Changing a minibinder against a DsrE family protein

The target is a DsrE family protein from Bacteroidota.

Target sequence: MKNIKLLLLFVLLATSTNLFAQKKQHKIVFQFTNANDTMQQKAFVKQLENLTEYWPKAKYEVVLYNQGIELLMITNTFYLERLTALKNKGVQFLICENTLKNRKLSKDIFVKELVAYIPAGIAEIVEKQEQGWSYIKGGF

Starting binder sequence: QSEEELLIQLKAYLQHAKALRKEIKKLEAKGEMSEEDKEDYRAHKLGFKIALKILKEIYAEYKEAGFNEEDEVVKEVKEFFKEVS

The predicted pose of the binder on its target:
């Protein structure tokens, strides 16, 4: 009887540590499809800054496709310093390769240090949501 | 780099520098800038300085290679340099 009570206590402690390990970390995937002008870019940059300040330890993934890829084109970005700061805080900017193929664009046109590439933007968003990430439509 | 590649770069950097200059002029035309306007103004002026520097570097490479300076893009770039000098 004493050994059974000690075993039950150990199982309780082991299960409670597992419950704490399962505590949800915020994980957010943004869809961004329109970087046409300074107003669109600024609105999204502010959105990211507000959220990274509120949840500094959350995971942030930005899926860029259609006209959203222009956010980090060397020749279209208006807020490079702020986007660099967001990257340094752990925000991942992901360029849709299908968008590049469809628009016949080279990877050389992007700010190399800030971007990574994924095969299909829509698929990444679906997969992240299936993995428990929250979805936000970026900008306005 | 080939002549075609440099012309593509010249055109892209020219258009971006012009877009940045347009945004700067909009802010300068305001009677009073908000604090956010002042932040934008600083960011766009820095962006313009960088874009203009890179545009000048690409043009210098184009010219040093002996490529066609009568190209319409190159003429536009040279005219822009006169406008912002």
């Amino acid at each position: 009887m004493k050994n059974i009570k000690l075993l039950l206590l150990f199982v309780l402690l082991a299960t409670s540590t597992n419950l704490f390990a399962q505590k949800k970390q915020h994980k957010i995937v943004f869809q961004f499809t329109n970087a046409n002008d300074t107003m669109q870019q600024k609105a999204f940059v502010k959105q990211l800054e507000n959220l990274t300040e509120y949840w500094p330890k959350a995971k942030y993934e930005v899926v860029l496709y259609n006209q959203g890829i222009e956010l980090l084109m060397i020749t279209n970005t208006f807020y490079l310093e702020r986007l660099t700061a967001l990257k340094n805080k752990g925000v991942q900017f992901l360029i849709c390769e299908n968008t590049l193929k469809n628009r016949k664009l080279s990877k050389d046109i992007f700010v190399k240090e800030l971007v990574a590439y994924i095969p299909a933007g829509i698929a990444e968003i679906v997969e992240k949501q299936e993995q428990g990430w929250s979805y936000i439509k970026g900008g306005f | 780099q080939s002549e075609e590649e440099l012309l593509i770069q010249l055109k892209a950097y020219l258009q971006h520098a012009k877009a940045l200059r347009k945004e700067i002029k909009k802010l300068e035309a305001k009677g009073e800038m908000s604090e956010e306007d002042k932040e934008d103004y600083r960011a766009h002026k820095l962006g313009f300085k960088i874009a203009l520097k890179i545009l000048k570097e690409i043009y210098a490479e184009y010219k040093e290679a002996g490529f066609n300076e009568e190209d319409e893009v190159v003429k536009e770039v040279k005219e822009f340099f006169k406008e912002v000098s």

All structures and binding outcomes here are computational estimates, and none has been measured.

The first variant makes the binder replacement Ala19→Met in helix 1, where the alanine rests against target Phe78. The calculation disfavors it, and the starting design remains the incumbent, the best design so far. The variant has no reliable predicted placement on the target, so its contacts cannot be read. Methionine may be too long for the space that a methyl group fills.

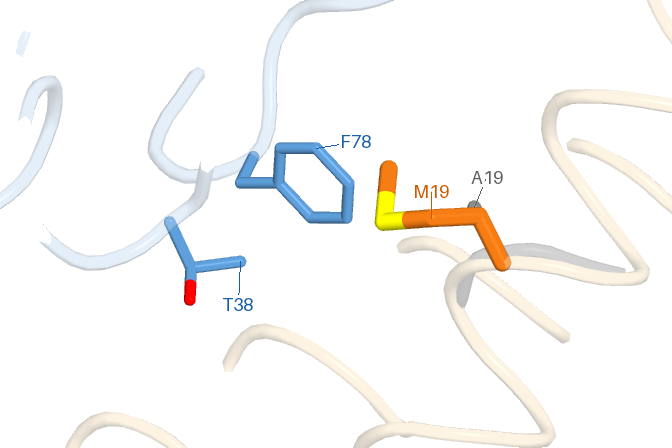
Ala19→Met is overlaid on the incumbent's pose near target Thr38 and Phe78, with the old side chain gray, the new one orange and target residues blue. These views use one predicted model apiece and draw its polar contacts as dashes; a bond that most other predictions lack is treated as absent in the text.

In binder helix 2, His44→Lys changes a residue lying against target Phe78 and Tyr79. Predicted affinity is lower, and no dependable binding arrangement emerges. A flexible, charged chain is probably a poor substitute for a flat ring beside these aromatic residues.

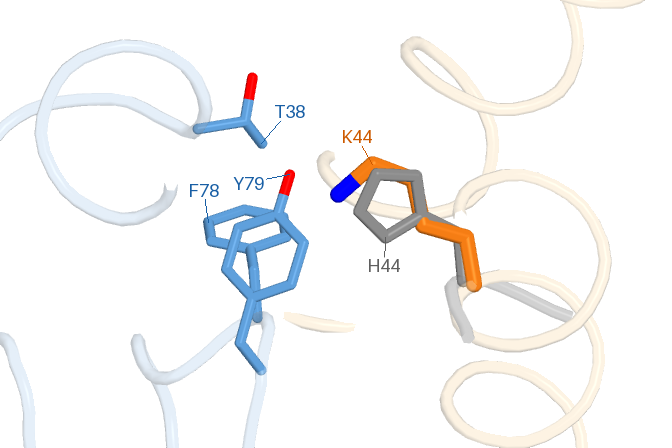
His44→Lys is overlaid on the incumbent's pose beside target Thr38, Phe78 and Tyr79.

His44→Asn exchanges the same ring, next to target Phe78 and Tyr79, for a small neutral amide. This too is disfavored, with the binder's position uncertain. Asparagine can mimic some of histidine's hydrogen bonding, so polarity alone seems insufficient here.

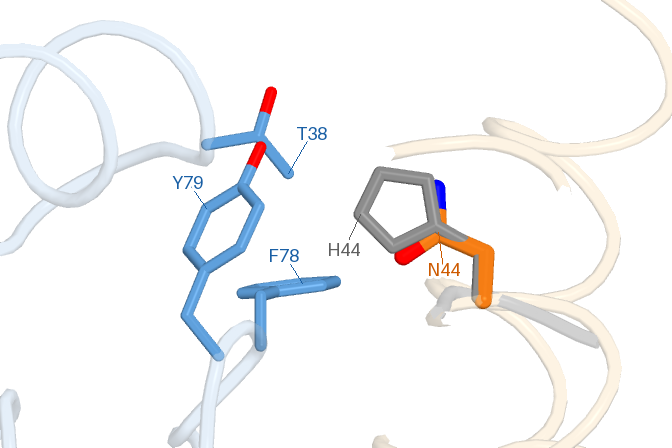
His44→Asn is overlaid on the incumbent's pose beside target Thr38, Phe78 and Tyr79.

The next variant combines Glu36→Asn, Asp40→Glu and Ala43→Ser in helix 2. Binder Glu36 forms salt bridges with target Lys42 and Lys46, binder Asp40 also pairs with that Lys42, and binder Ala43 just grazes target Phe78. The modelled interface deteriorates, leaving no trustworthy contacts. Losing a negative charge near the lysines is a plausible cause, though the three replacements cannot be separated.

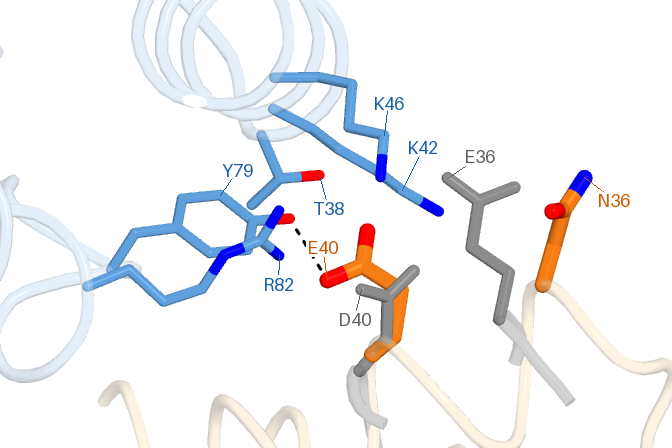
Asp40→Glu and Glu36→Asn are shown with target Thr38, Lys42, Lys46, Tyr79 and Arg82.

In helix 1, His16→Arg, Leu20→Gly and Glu23→Gln come together. The histidine hydrogen-bonds to the backbone of target Thr75 and Thr77 and nestles against that loop, the leucine touches target Phe78, and the glutamate meets target Thr38. Predicted affinity falls, and the model cannot settle on a complex. Arginine may not reproduce histidine's bonding geometry, while glycine removes a nonpolar side chain and tends to destabilize helices.

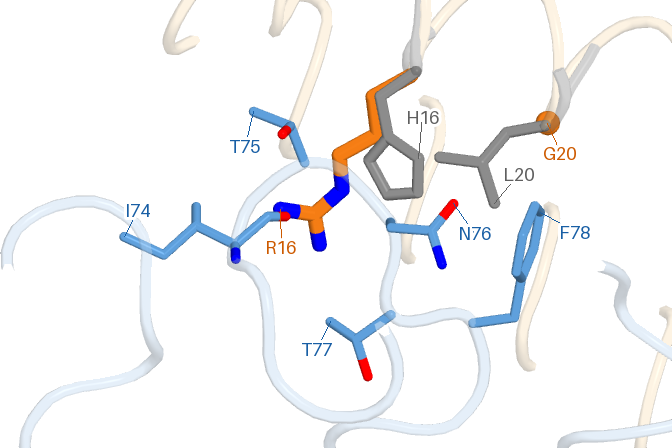
His16→Arg and Leu20→Gly are superimposed on the incumbent's pose along target residues Ile74 to Phe78.

Glu36→Ile puts a branched hydrocarbon in place of the binder acid that pairs with target Lys42 and Lys46. The variant is disfavored by the calculation and cannot be placed reliably. Because isoleucine forms no salt bridges, this single replacement suggests that the charge matters, although shape changes too.

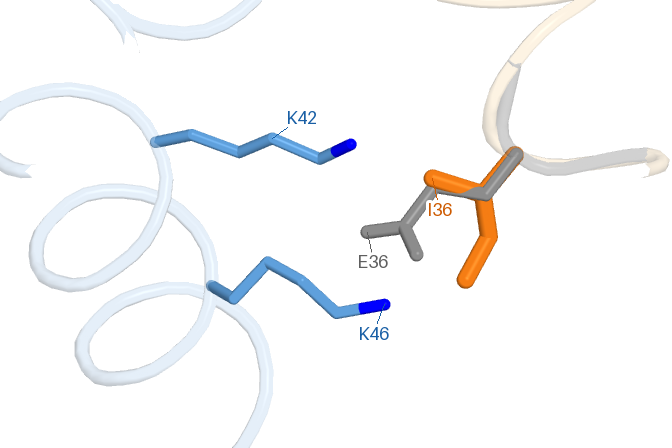
Glu36→Ile is superimposed on the incumbent's pose near target Lys42 and Lys46.

Leu20→Ile, Glu36→Lys and His44→Tyr span both helices. The original residues touch, respectively, target Phe78, target Lys42 and Lys46, and target Phe78 and Tyr79. Predicted affinity is lower, with no convincing bound arrangement. Repulsion between the new lysine and the target's lysines is a reasonable guess, and it could mask whatever isoleucine or tyrosine contributes.

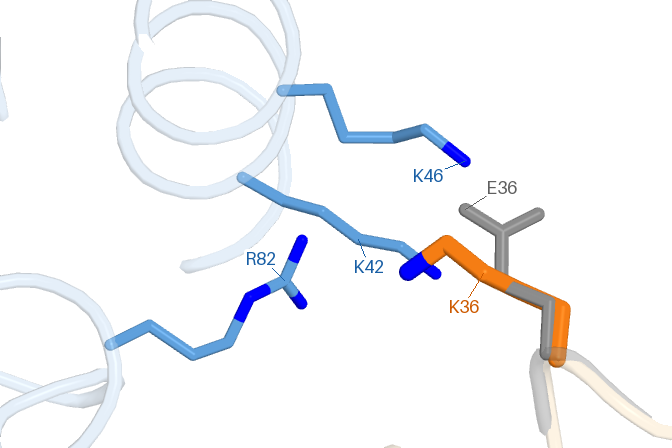
Glu36→Lys is overlaid on the incumbent's pose near target Lys42, Lys46 and Arg82.

Ala43→Gly, His44→Trp and Gly47→His cluster in helix 2. The alanine only brushes target Phe78, the histidine lies against target Phe78 and Tyr79, and the glycine has no consistent partner. The modelled interface improves greatly, and this variant becomes the incumbent, carrying all three replacements forward.

Binder Trp44 hydrogen-bonds to the backbone of target Phe78 and leans on target Tyr79. Binder His47 reaches target Thr77 and Leu80, while binder Gly43 has only a glancing contact with target Glu81. Tryptophan offers a broad ring with an NH donor, and histidine adds surface where there was no side chain. Both plausibly fit the target loop better, but no one replacement can take the credit.

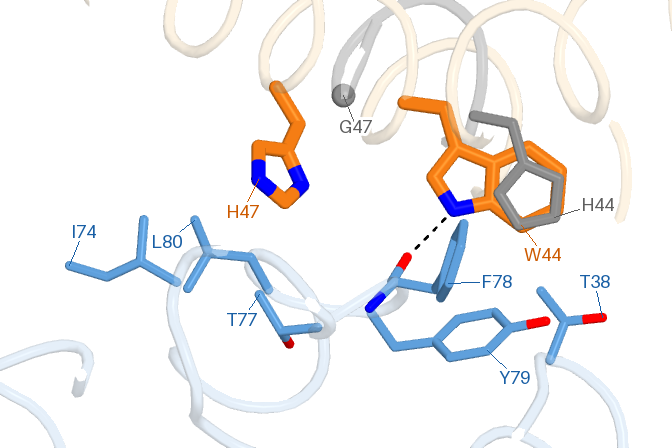
His44→Trp and Gly47→His are shown with target Thr38, Ile74, Thr77, Phe78, Tyr79 and Leu80.

Glu23→Asn shortens a helix 1 residue that touches target Thr38 and Phe78 in the new incumbent. Predicted affinity is much lower, and the binding geometry becomes uncertain. Glutamate may be using the carbon portion of its side chain here, which the shorter, polar asparagine would struggle to match.

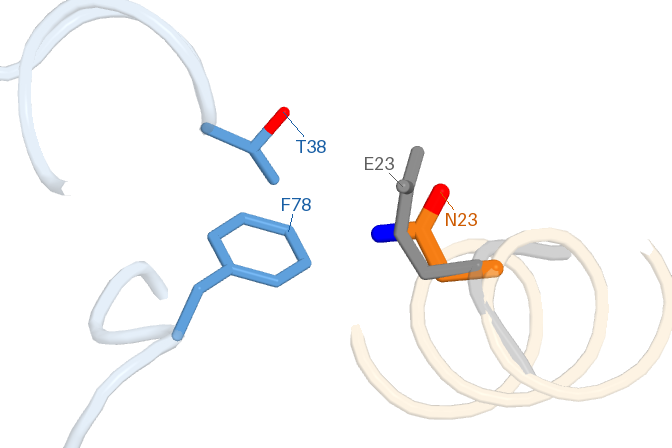
Glu23→Asn is overlaid on the incumbent's pose beside target Thr38 and Phe78.

Another variant joins Lys26→Glu, Trp44→Phe and His47→Gly. The lysine, in helix 1, has no lasting target contact. The tryptophan bonds to the backbone of target Phe78, and the histidine touches target Thr77 and Leu80. The calculation strongly disfavors the combination and yields no dependable complex. Phenylalanine lacks the ring NH and glycine has no side chain, so a looser hold on the loop is a likely explanation.

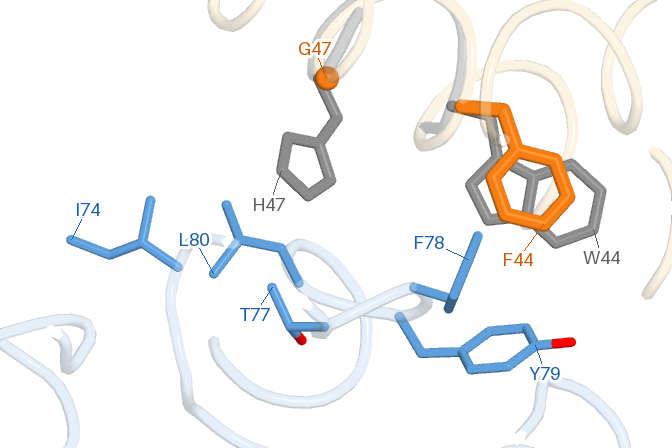
Trp44→Phe and His47→Gly are superimposed on the incumbent's pose with target Ile74 and Thr77 to Leu80.

Next come Ala12→His, His16→Ser and Asp40→Tyr. The alanine skims target Thr75, the histidine bonds to the backbone of target Ile74, Thr75 and Thr77, and the aspartate pairs with target Lys42 and Arg82. The modelled interface deteriorates sharply, and new contacts cannot be assigned. Serine may be too short to reach the loop, tyrosine gives up a charge, and the new histidine could crowd its site.

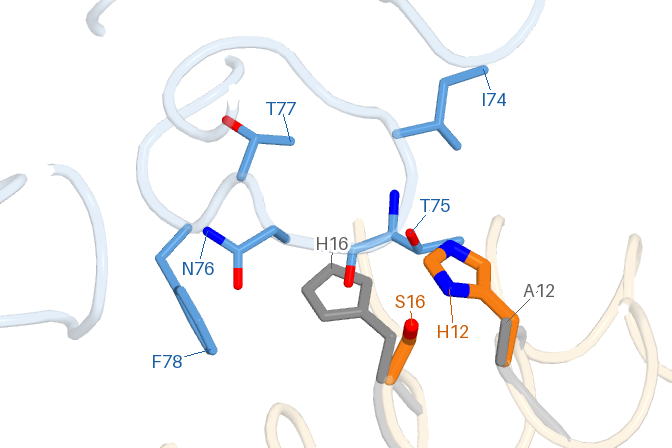
His16→Ser and Ala12→His are overlaid on the incumbent's pose along target residues Ile74 to Phe78.

Tyr13→Gly, Leu20→Glu and Glu36→Asp are tried together. The tyrosine, in helix 1, covers target Ile74 and Thr75, the leucine meets target Phe78, and the glutamate pairs with target Lys42, Lys46 and Arg82. Predicted affinity drops steeply, with no secure placement. Removing an aromatic side chain and putting a charge beside a nonpolar ring could both be costly.

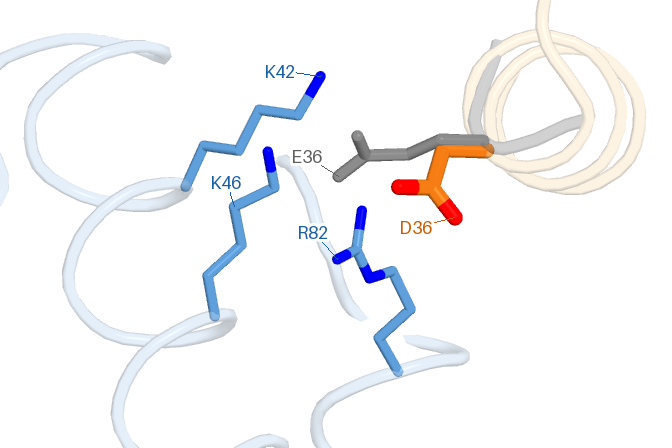
Glu36→Asp is overlaid on the incumbent's pose near target Lys42, Lys46 and Arg82.

Leu20→Val, Glu36→Asp and Asp40→Ser each make a binder side chain smaller. The leucine sits against target Phe78, and the acids face the target's basic patch of Lys42, Lys46 and Arg82. The variant is heavily disfavored, and its position on the target is unresolved. Valine's shorter reach or serine's lack of charge might be responsible.

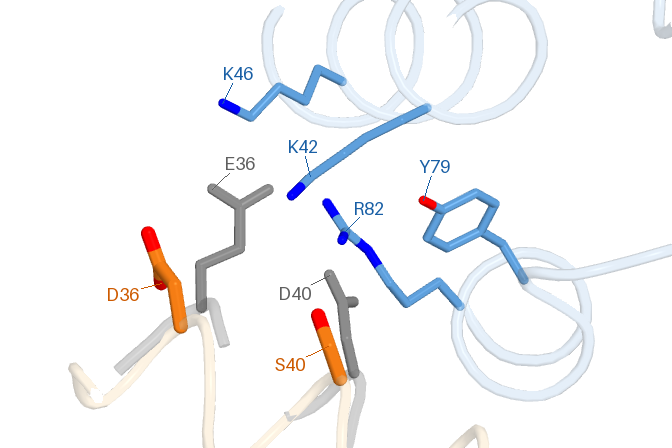
Glu36→Asp and Asp40→Ser are superimposed on the incumbent's pose with target Lys42, Lys46, Tyr79 and Arg82.

Glu23→Leu returns to the helix 1 glutamate that touches target Thr38 and Phe78. Predicted affinity is much higher, and the replacement joins the incumbent. Leucine keeps the same neighbors, probably offering them a better nonpolar surface without the cost of partly burying a charge. That reading also fits the result for asparagine. Elsewhere, binder Ala12 settles against target Thr75, binder His16 loses its bond to that threonine's backbone, and binder Glu36 keeps its salt bridge to target Lys42 but no longer presses against it.

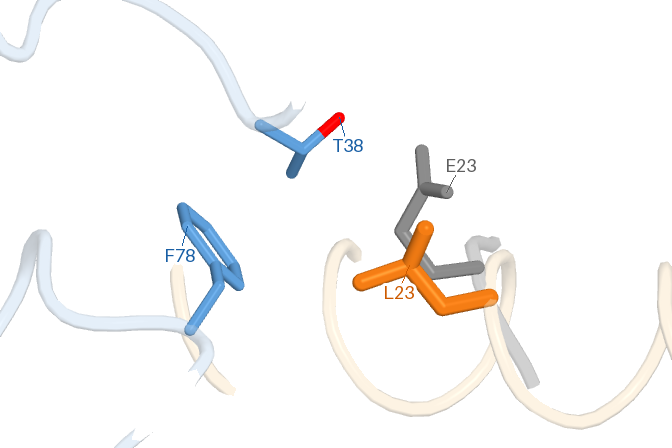
Glu23→Leu is shown with target Thr38 and Phe78.

One helical turn away, Ala19→Leu enlarges another binder residue that rests on target Phe78. The calculation strongly disfavors it. Leucine still touches the same ring, so the contacts do not explain the result. Taken with the methionine variant, it suggests that this position has room only for something small.

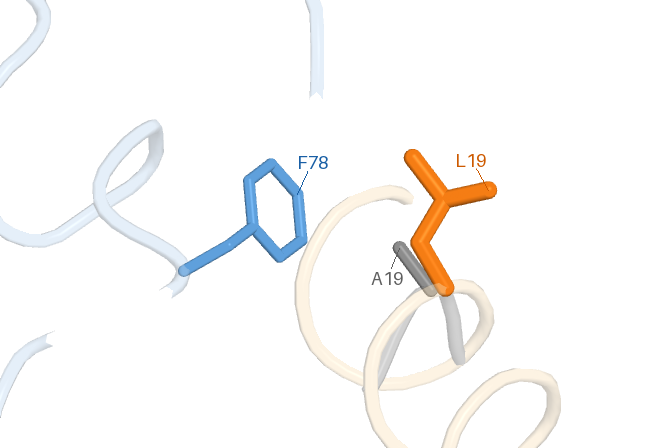
Ala19→Leu is shown with target Phe78.

Glu36→Asp now appears alone, shortening the binder acid that pairs with target Lys42, Lys46 and Arg82 and lies along the arginine. Predicted affinity is essentially unchanged, and the incumbent keeps its glutamate. Aspartate preserves the salt bridges while giving up the close packing, so charge appears to matter more than length. The earlier combinations containing this replacement probably suffered from their other changes, although they were made on a different incumbent.

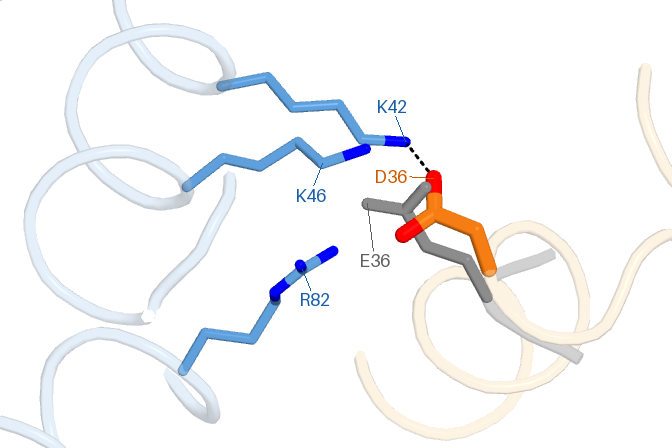
Glu36→Asp is shown with target Lys42, Lys46 and Arg82.

Ala51→Leu enlarges a helix 2 residue with no persistent target contact. The modelled interface improves, and this variant becomes the incumbent. The leucine reaches target Ile74, and binder His47 now touches that isoleucine and hydrogen-bonds to its backbone. Binder His16 trades its backbone bond with target Ile74 for one with target Thr75, while binder Leu23 and Trp44 lose their packing against target Thr38 and Tyr79, respectively. Covering the nonpolar isoleucine plausibly outweighs those losses.

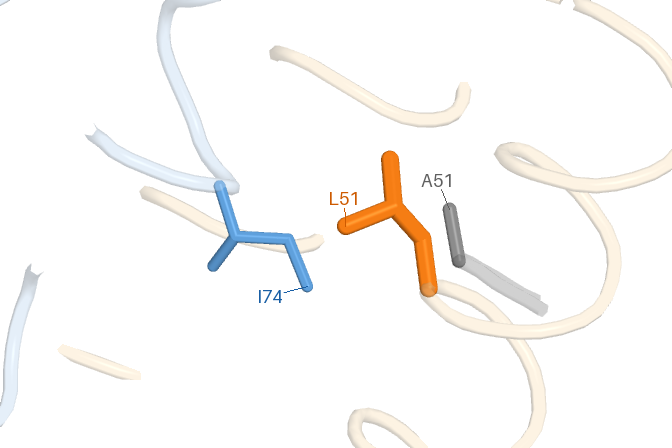
Ala51→Leu is shown with target Ile74.

This incumbent is the best design overall. It carries Glu23→Leu, Ala43→Gly, His44→Trp, Gly47→His and Ala51→Leu, has a confidently predicted interface, and is strongly favored over the starting design.

Final binder sequence: QSEEELLIQLKAYLQHAKALRKLIKKLEAKGEMSEEDKEDYRGWKLHFKILLKILKEIYAEYKEAGFNEEDEVVKEVKEFFKEVS

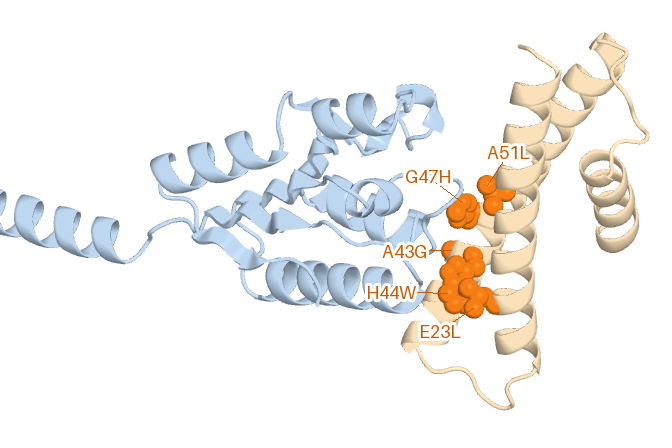
The whole final complex is shown with the target pale blue, the binder pale orange and side chains that differ from the start as orange spheres.

The predictions favor a binder that holds the target loop from Ile74 to Tyr79 with both helices. Around target Phe78, they favor a small residue at binder position 19 and nonpolar side chains such as leucine at 20 and 23. Target Ile74 and Thr75 are covered by binder Ala12, Tyr13 and Leu51. Rings that can hydrogen-bond to the loop's backbone suit binder positions 16, 44 and 47, here histidine, tryptophan and histidine. Acids at binder positions 36 and 40 complement the target's Lys42, Lys46 and Arg82, with either glutamate or aspartate serving at 36. The evidence is most direct at positions 19, 23, 36 and 51, since the other preferences rest largely on combined replacements.

The calculations argue against bulk at binder position 19, a short polar side chain at 23, loss of the negative charge at 36, and lysine or asparagine at 44. Added hydrophobic surface is favored where it appears to have room, as at 23 and 51, while the side facing the target's basic patch is best kept acidic.